# A nanobody on the surface of RusA

The nanobody covers a surface of the crossover junction endodeoxyribonuclease RusA made up of helices, the loops that follow them and a neighbouring strand. This patch offers a mix of exposed backbone, nonpolar side chains and charged groups.

Target sequence: MVKIILDAEIPLSPPSVNTYWRANGNRRFITPKGVKFKKDMGYWVKPVMSDKRLKCELTLHFATKRKADIDNFTKAIFDSLVQNGLCVDDEQFDELHIKRGEVIKGGLIKIRVIEI

Starting nanobody: QVQLVESGGGLVQAGGSLRLSCAASGFTLSRYNVGWYRQAPGKQRELVAAINTFDRTNYADFVEGRFTISRGNAKNTVYLQMNSLSVEDTAVYYCATKSLDRYGELIDYWGQGTQVTVSS

Predicted structure:
């Protein structure tokens, strides 16, 4: 049986991996923008605390026409889902379907997460 | 120094109520998701209720409106109010927090558990 645990259009712009991490010696840490993004996602994320295998369907609507690699934003999104309690570990994601949507001012994350 | 401690368990007759507490020390609990889990002998541990940092909640289907998760931020505590208890609710109840640290590494803190026993 298929169970949808998140189905939302979230008016946020995720940080890319290049702005999500910052070097500190031999180790990376999450930037203030990354921390803020994860916190803001909590408004939209129900704490299902799923421990099942997951499929994520993702449409990224960037705020501008600037070139962006659509796979550079998945880490911030998955971390935000774990941090806000949709699931317990981002290793649970077995499938990711991602596409670029049209530009939307302010950005938009169209996301659907399914237990498989 | 980081610790979660459950309390409020005990023996109660069917139809009764209990309030479980999950008190945190060494960190600020309101910044983390909190889940209540239970495990009966011979069964898998299962989620009972969860609350995120925006106070959104989720309940397992078997709760059927009988339990309420809430925060007491002034006491760095999360509660589980359990009403209309039945013998099927007999289990050890655990609270847990799950979050990511500033390096993106998973932090997974559990309490020791508190026994709830419902007699018929």
């Amino acid at each position: 049986m298929v169970k949808i645990i998140l189905d939302a259009e979230i008016p946020l712009s995720p940080p890319s991996v290049n702005t999500y991490w910052r070097a500190n010696g031999n180790r990376r840490f999450i930037t203030p923008k990354g921390v803020k993004f994860k916190k803001d996602m909590g408004y939209w994320v129900k704490p299902v605390m799923s421990d099942k295998r997951l499929k994520c369907e993702l449409t990224l609507h960037f705020a501008t026409k600037r070139k962006a690699d659509i796979d550079n934003f998945t880490k911030a999104i998955f971390d935000s889902l774990v941090q806000n309690g949709l699931c317990v570990d981002d290793e649970q994601f077995d499938e990711l379907h991602i596409k670029r949507g049209e530009v939307i001012k302010g950005g938009l994350i169209k996301i659907r997460v399914i237990e498989i | 120094q980081v610790q979660l401690v459950e309390s409020g368990g005990g023996l109660v007759q069917a139809g009764g109520s209990l309030r479980l507490s999950c008190a945190a020390s060494g960190f600020t609990l309101s910044r983390y998701n909190v889940g209540w889990y239970r495990q009966a002998p011979g069964k898998q541990r299962e989620l009972v209720a969860a609350i995120n940092t925006f106070d959104r909640t989720n309940y397992a289907d078997f709760v059927e409106g009988r339990f309420t998760i809430s925060r007491g931020n002034a006491k760095n505590t999360v509660y589980l109010q359990m009403n209309s208890l039945s013998v099927e609710d007999t289990a050890v109840y655990y609270c847990a927090t799950k979050s990511l640290d500033r390096y993106g590494e998973l932090i997974d803190y559990w309490g020791q558990g508190t026994q709830v026993t419902v007699s018929s």

All structures and binding effects described here are computed estimates that only experiments could confirm. Residues are numbered sequentially along each chain, not by an antibody scheme. Every mutation is in the binder, and each variant is built on and compared with the current lead, the best design up to that point.

## The CDR loops along the target's helices

What does S99G do in CDR3, where Ser99 only grazes target Gln83?

Prediction: Binding shows a predicted gain, and the variant becomes the current lead. Gly99 makes no lasting contact with the target, so the benefit is probably indirect. Glycine may relieve crowding or allow a backbone shape that seats the loop better.

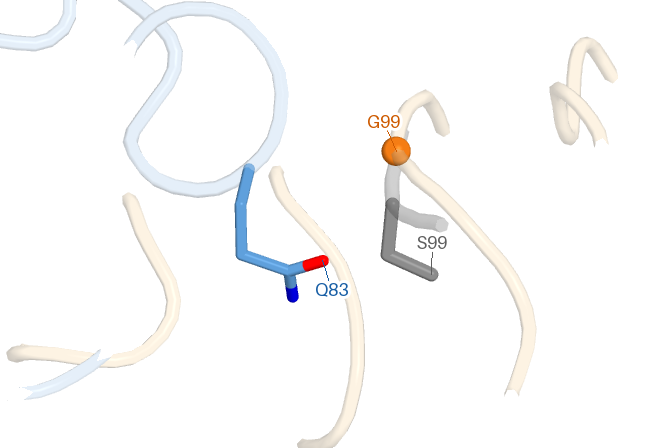
S99G beside target Gln83, with the old side chain in gray, the new residue in orange and the target in blue. Each close-up shows one of several predicted models, with close polar atoms joined by dashes; the discussion ignores those that don't recur across predictions.

How does N33Q+L100D fare? In CDR1, Asn33 rests on target Met49 and hydrogen-bonds to the backbone of Val82 and Gln83. In CDR3, Leu100 lies against target Asp79 and Val82.

Prediction: The result is a large predicted loss, and the lead stands. Gln33 meets target Asn84 and Gly85 but lacks the old backbone bonds. Asp100 trades leucine's packing for a salt bridge to target Lys38. The missing bonds could be responsible, as could placing an acid near target Asp79, but the mutations are not tested separately.

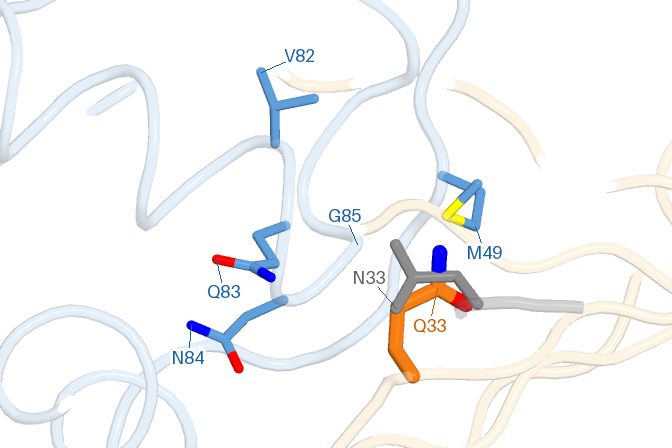
N33Q among target Met49, Val82, Gln83, Asn84 and Gly85.

What about N33T+F54S? This changes the same Asn33, bonded to the target backbone at Val82 and Gln83, along with CDR2's Phe54, which covers target Gly42 and Tyr43.

Prediction: A large predicted gain makes this the current lead, with both mutations joining S99G. Thr33 keeps the bond to the backbone of target Gln83 and nestles against Met49, Asn84 and Gly85. Ser54 bonds to the backbone of target Lys39, while binder Asn52 and Thr53 gain bonds to target Gly42 and Lys39 respectively. Short, branched threonine may suit a site offering both packing and hydrogen bonding, though this pair alone cannot assign the credit.

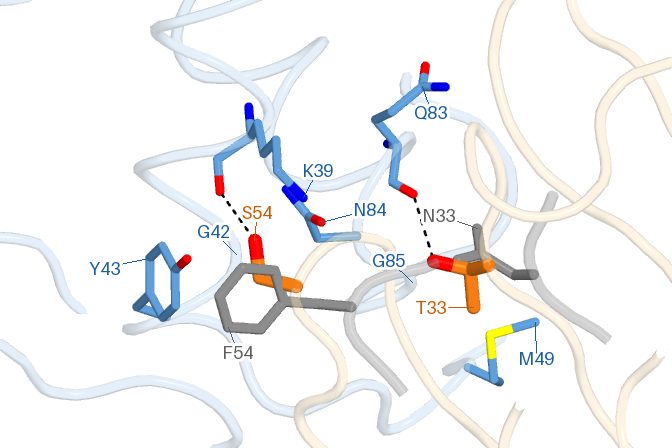
N33T+F54S with target Lys39, Gly42, Tyr43, Met49 and Gln83 to Gly85.

What happens when S54F restores phenylalanine, replacing the serine that bonds to the backbone of target Lys39?

Prediction: Computed binding is about the same, so the lead keeps Ser54. Phe54 lies against target Asp40, Gly42 and Tyr43. Since serine and its bond are dispensable, the preceding gain appears to come mainly from N33T.

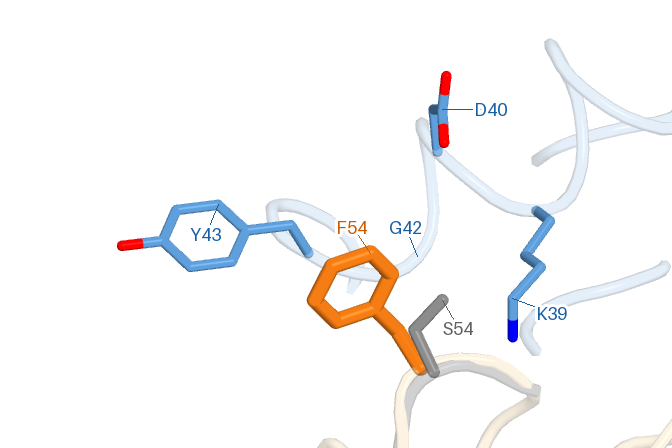
S54F beside target Lys39, Asp40, Gly42 and Tyr43.

## CDR3 and the target's strand

How does R102I compare? Arg102 leans on target Phe29, and its backbone hydrogen-bonds to that of target Ile30.

Prediction: No real change is expected, and Arg102 stays. Ile102 loses the contact with target Phe29 but retains the backbone bond, which suggests that the arginine side chain adds little.

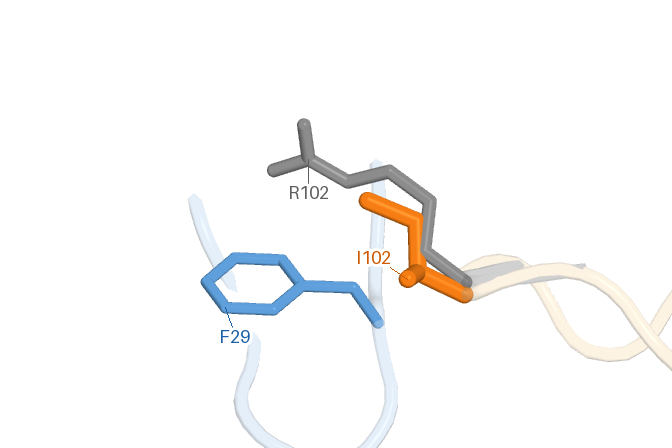
R102I next to target Phe29.

What follows from Y103D+G104M? Tyr103 sits against target Arg27 and Phe29, while Gly104 only skims target Trp21 and Ile30.

Prediction: The pair brings a predicted loss and is dropped. Met104 reaches target Trp21 and Arg28, but Asp103 hardly engages the strand, and binder Leu106 parts from target Asp89. Removing the aromatic ring is a plausible cause, as is giving up glycine's flexibility.

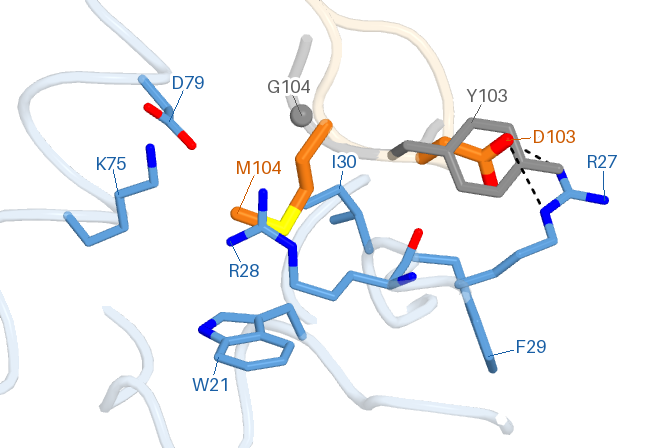
Y103D+G104M with target Trp21, Arg27 to Ile30, Lys75 and Asp79.

What is the effect of G99Y+R102N? Gly99 lightly brushes target Val82 and Gln83 in the current lead, and Arg102 engages target Phe29 and Ile30.

Prediction: The predicted loss is large, and neither mutation is kept. Tyr99 finds no stable partner, and Asn102 lacks the backbone bond to target Ile30. Binder Arg31, Thr33 and Lys98 also lose contacts. A bulky ring at 99 may displace the surrounding loops, although R102N could share the blame.

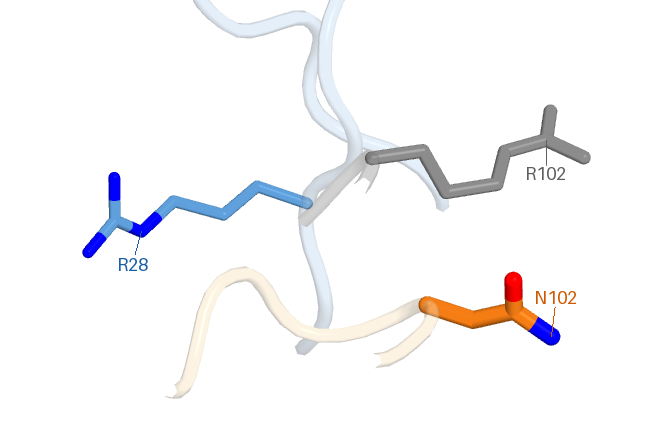
R102N near target Arg28, with the old binder overlaid on the new pose.

## In and around CDR1 and CDR2

What does Y32L+I51R do? Tyr32 has only marginal contact with target Gln83, as does Ile51 with target Pro47.

Prediction: A predicted loss leaves the lead in place. Both new residues remain peripheral, yet binder Thr53 loses its backbone bond to target Asn84, and binder Arg56 leaves target Pro47. Ile51 occupies a position that usually faces into the nanobody fold, so a charge there may disturb CDR2. Y32L could also contribute.

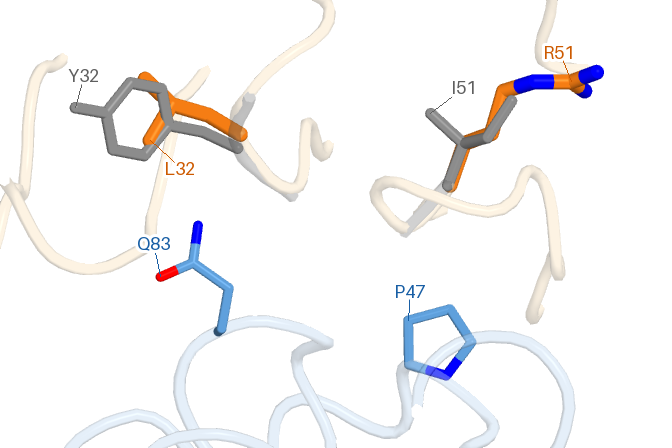
Y32L+I51R with target Pro47 and Gln83.

How does the charge reversal R56E play out? Arg56 bonds to the backbone of target Tyr43 and runs alongside Lys46 and Pro47.

Prediction: Modelled binding holds level, and the lead retains arginine. Glu56 simply rests against target Tyr43. Neither the positive charge nor the old hydrogen bond seems essential.

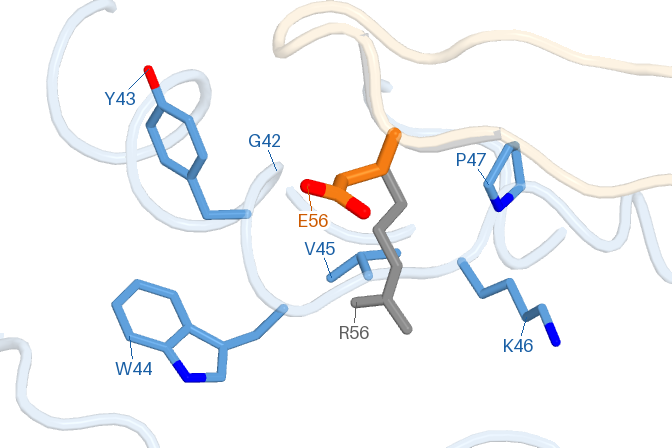
R56E along the target stretch from Gly42 to Pro47.

And S54K, where serine bonds to the backbone of target Lys39 and touches Gly42 and Tyr43?

Prediction: The mutation is predicted to be neutral and is not adopted. Lys54 contacts the same target residues without the hydrogen bond, and binder Thr53 loses its bond to target Lys39. The site is probably open enough for a long, charged side chain to reach water.

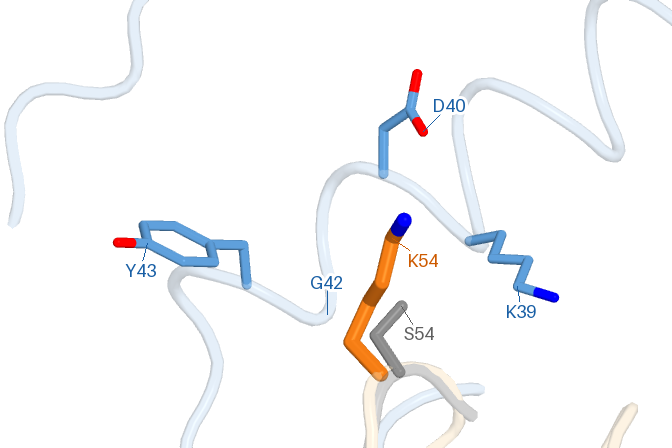
S54K beside target Lys39, Asp40, Gly42 and Tyr43.

What comes of Y32F, which removes the hydroxyl from a tyrosine that just reaches target Gln83?

Prediction: There is neither a predicted gain nor a loss, so Tyr32 remains. Phe32 makes the same faint contact, suggesting that the hydroxyl has little role.

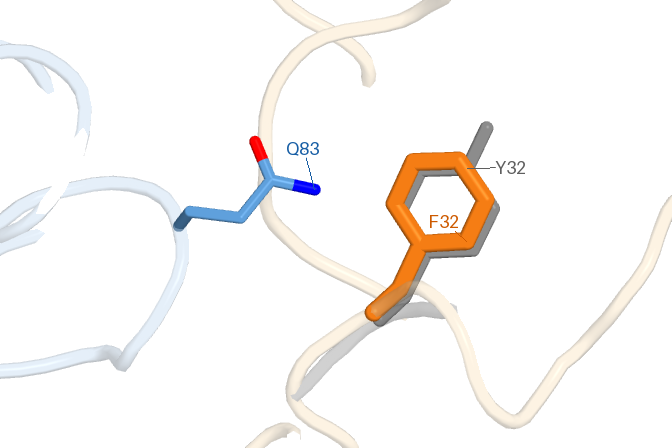
Y32F near target Gln83.

## CDR3 and its neighbouring loops

What does Y103F do, making that same exchange in the ring that lies on target Arg27 and Phe29?

Prediction: Expected binding is essentially unchanged, as is the lead. Phe103 keeps both partners, so the ring probably matters more than its hydroxyl. An aromatic face generally pairs well with another ring or with arginine's flat, charged end.

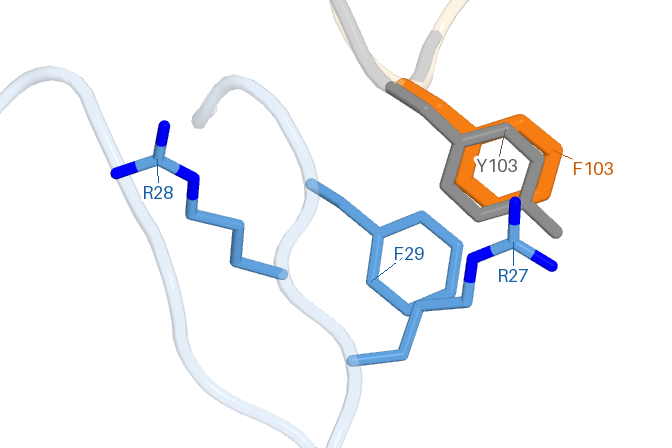
Y103F against target Arg27, Arg28 and Phe29.

How does K98W fare, given that Lys98 lies against target Met49 and Val88?

Prediction: This single mutation causes a large predicted loss and is discarded. Trp98 contacts target Pro47 in place of lysine's partners, while binder Arg56 loses its own contact with that proline. Lysine's slender, flexible chain seems to fit where a broad, rigid ring cannot, even beside nonpolar target residues.

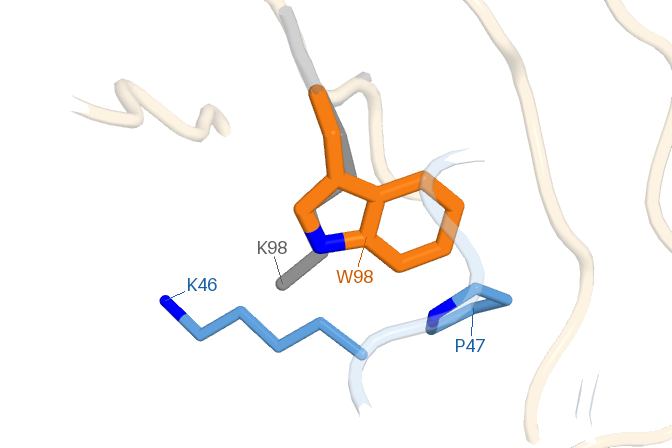
K98W near target Lys46 and Pro47, with the old binder overlaid on the new pose.

What about I51A+Y103N? Ile51 scarcely meets target Pro47, whereas Tyr103 presses against target Arg27 and Phe29.

Prediction: The variant shows a predicted loss and is set aside. Asn103 hydrogen-bonds to target Arg27 and the backbone of Arg28 but leaves Phe29. Binder Thr53 again loses its bond to target Asn84. The new polar bonds may be a poor substitute for ring packing, or alanine may give CDR2 too little support.

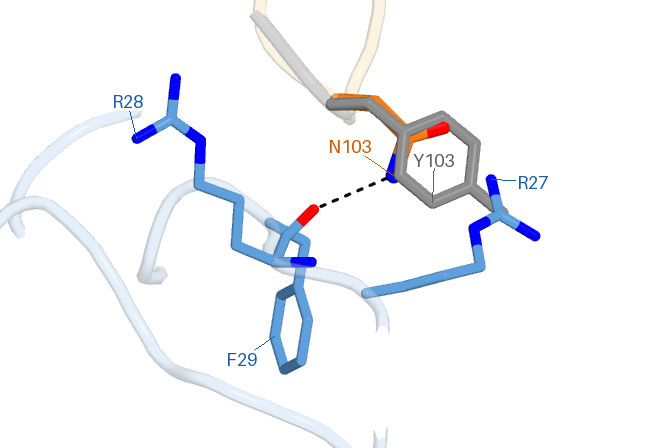
Y103N with target Arg27, Arg28 and Phe29.

What happens with R31A, at a CDR1 residue whose backbone bonds to target Gln83?

Prediction: Binding is computed to stay much the same, and Arg31 is retained. Ala31 makes the same bond, which likely explains why the long side chain can be spared.

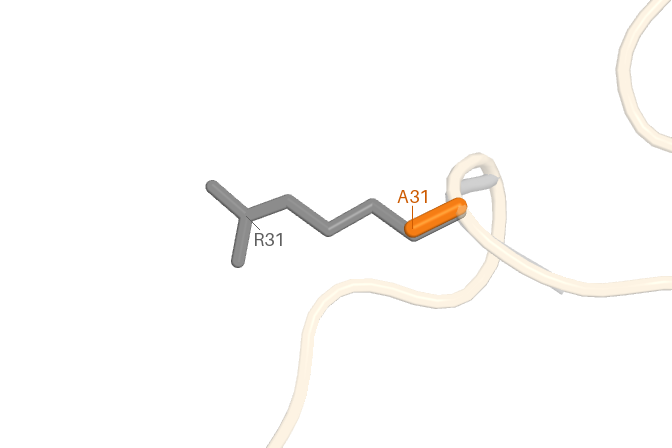
R31A, with no target residue close enough to be drawn.

How does G99N compare, at the glycine that sits just within reach of target Val82 and Gln83?

Prediction: It gives a predicted loss, so glycine stays. Asn99 settles against target Gln83, but binder Arg31 and Thr53 lose their backbone bonds to target Gln83 and Asn84, and binder Thr33 leaves target Gly85. Together with the serine and tyrosine results, this suggests that a side chain at 99 interferes with the fit nearby.

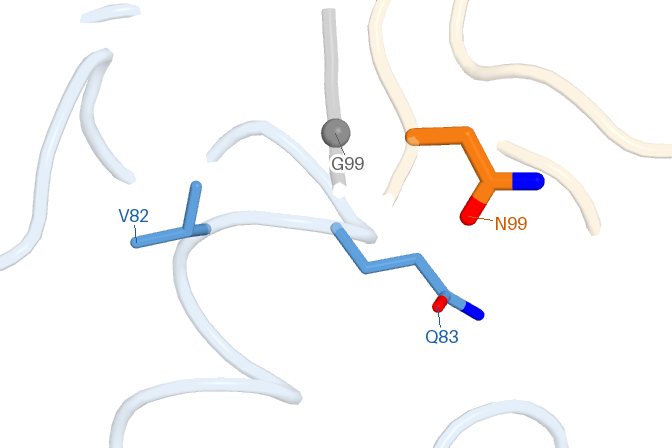
G99N beside target Val82 and Gln83.

## The CDR2 and CDR3 edges

What does T57I+Y103W bring? Thr57 makes glancing contact with target Lys46 and Pro47, and Tyr103 covers target Arg27 and Phe29.

Prediction: The variant is a predicted tie with the lead and does not replace it. Ile57 stays at the margin, while Trp103 preserves the ring contacts. This fits the idea that various aromatic residues can serve at 103.

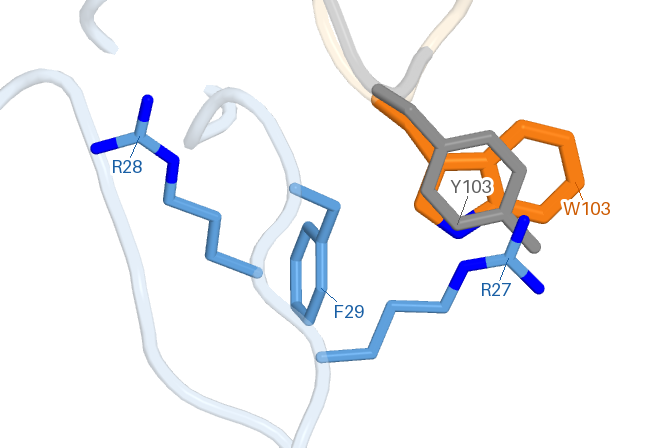
Y103W against target Arg27, Arg28 and Phe29.

What if R102F puts a ring where arginine meets target Phe29 and pairs with the backbone of Ile30?

Prediction: No clear shift in binding is predicted, and the lead is unaltered. Phe102 maintains both interactions, so an aromatic partner for target Phe29 apparently offers no advantage at this position.

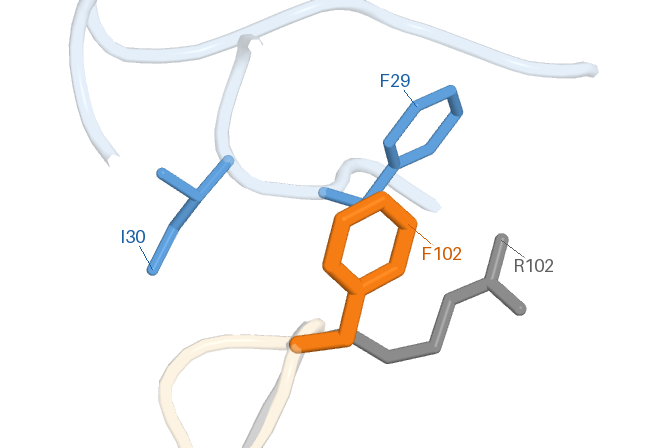
R102F with target Phe29 and Ile30.

How does S54I+R102F behave? Ser54 contacts target Lys39, Gly42 and Tyr43, while Arg102 contacts target Phe29 and Ile30.

Prediction: Modelled binding is about even, and the pair is not carried forward. Ile54 touches serine's partners without its hydrogen bond, and Phe102 holds on to the strand. Small contact changes elsewhere in CDR2 may offset one another, and both positions again look permissive.

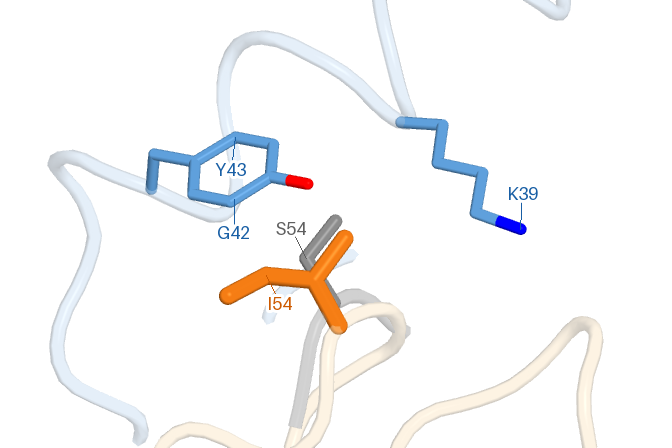
S54I beside target Lys39, Gly42 and Tyr43.

## The whole interface

The best design overall is S99G+N33T+F54S, with a large predicted gain over the start and a confidently modelled interface.

Final nanobody: QVQLVESGGGLVQAGGSLRLSCAASGFTLSRYTVGWYRQAPGKQRELVAAINTSDRTNYADFVEGRFTISRGNAKNTVYLQMNSLSVEDTAVYYCATKGLDRYGELIDYWGQGTQVTVSS

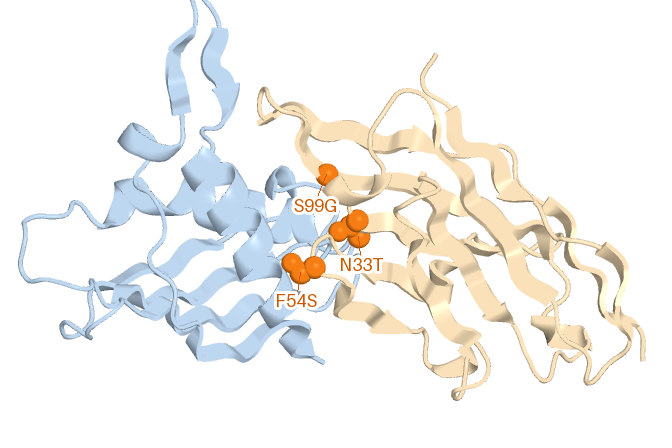
The final complex, with the target in pale blue, the binder in pale orange and the side chains that differ from the start as orange spheres.

Against this RusA surface, the predictions favor threonine at binder position 33, where it bonds to the backbone of target Gln83 and fits against Met49, Asn84 and Gly85. They also favor glycine at 99, a slender lysine at 98 against target Met49 and Val88, and probably an aromatic ring at 103 against target Arg27 and Phe29. Binder Asn52 and Thr53 add hydrogen bonds but are never varied. Keeping binder Ile51, Leu100 and Gly104 is prudent, although each is changed only alongside another mutation.

Binder positions 31, 54, 56 and 102 accept quite different side chains with little predicted effect, and at 31 and 102 the tolerated replacements preserve the backbone bonds. The changes to avoid are a side chain at 99 and a bulky ring at 98. On the weaker evidence of paired mutations, the predictions also disfavor glutamine at 33, aspartate at 100 and small polar residues at 103, even when the replacement forms a new salt bridge or hydrogen bond.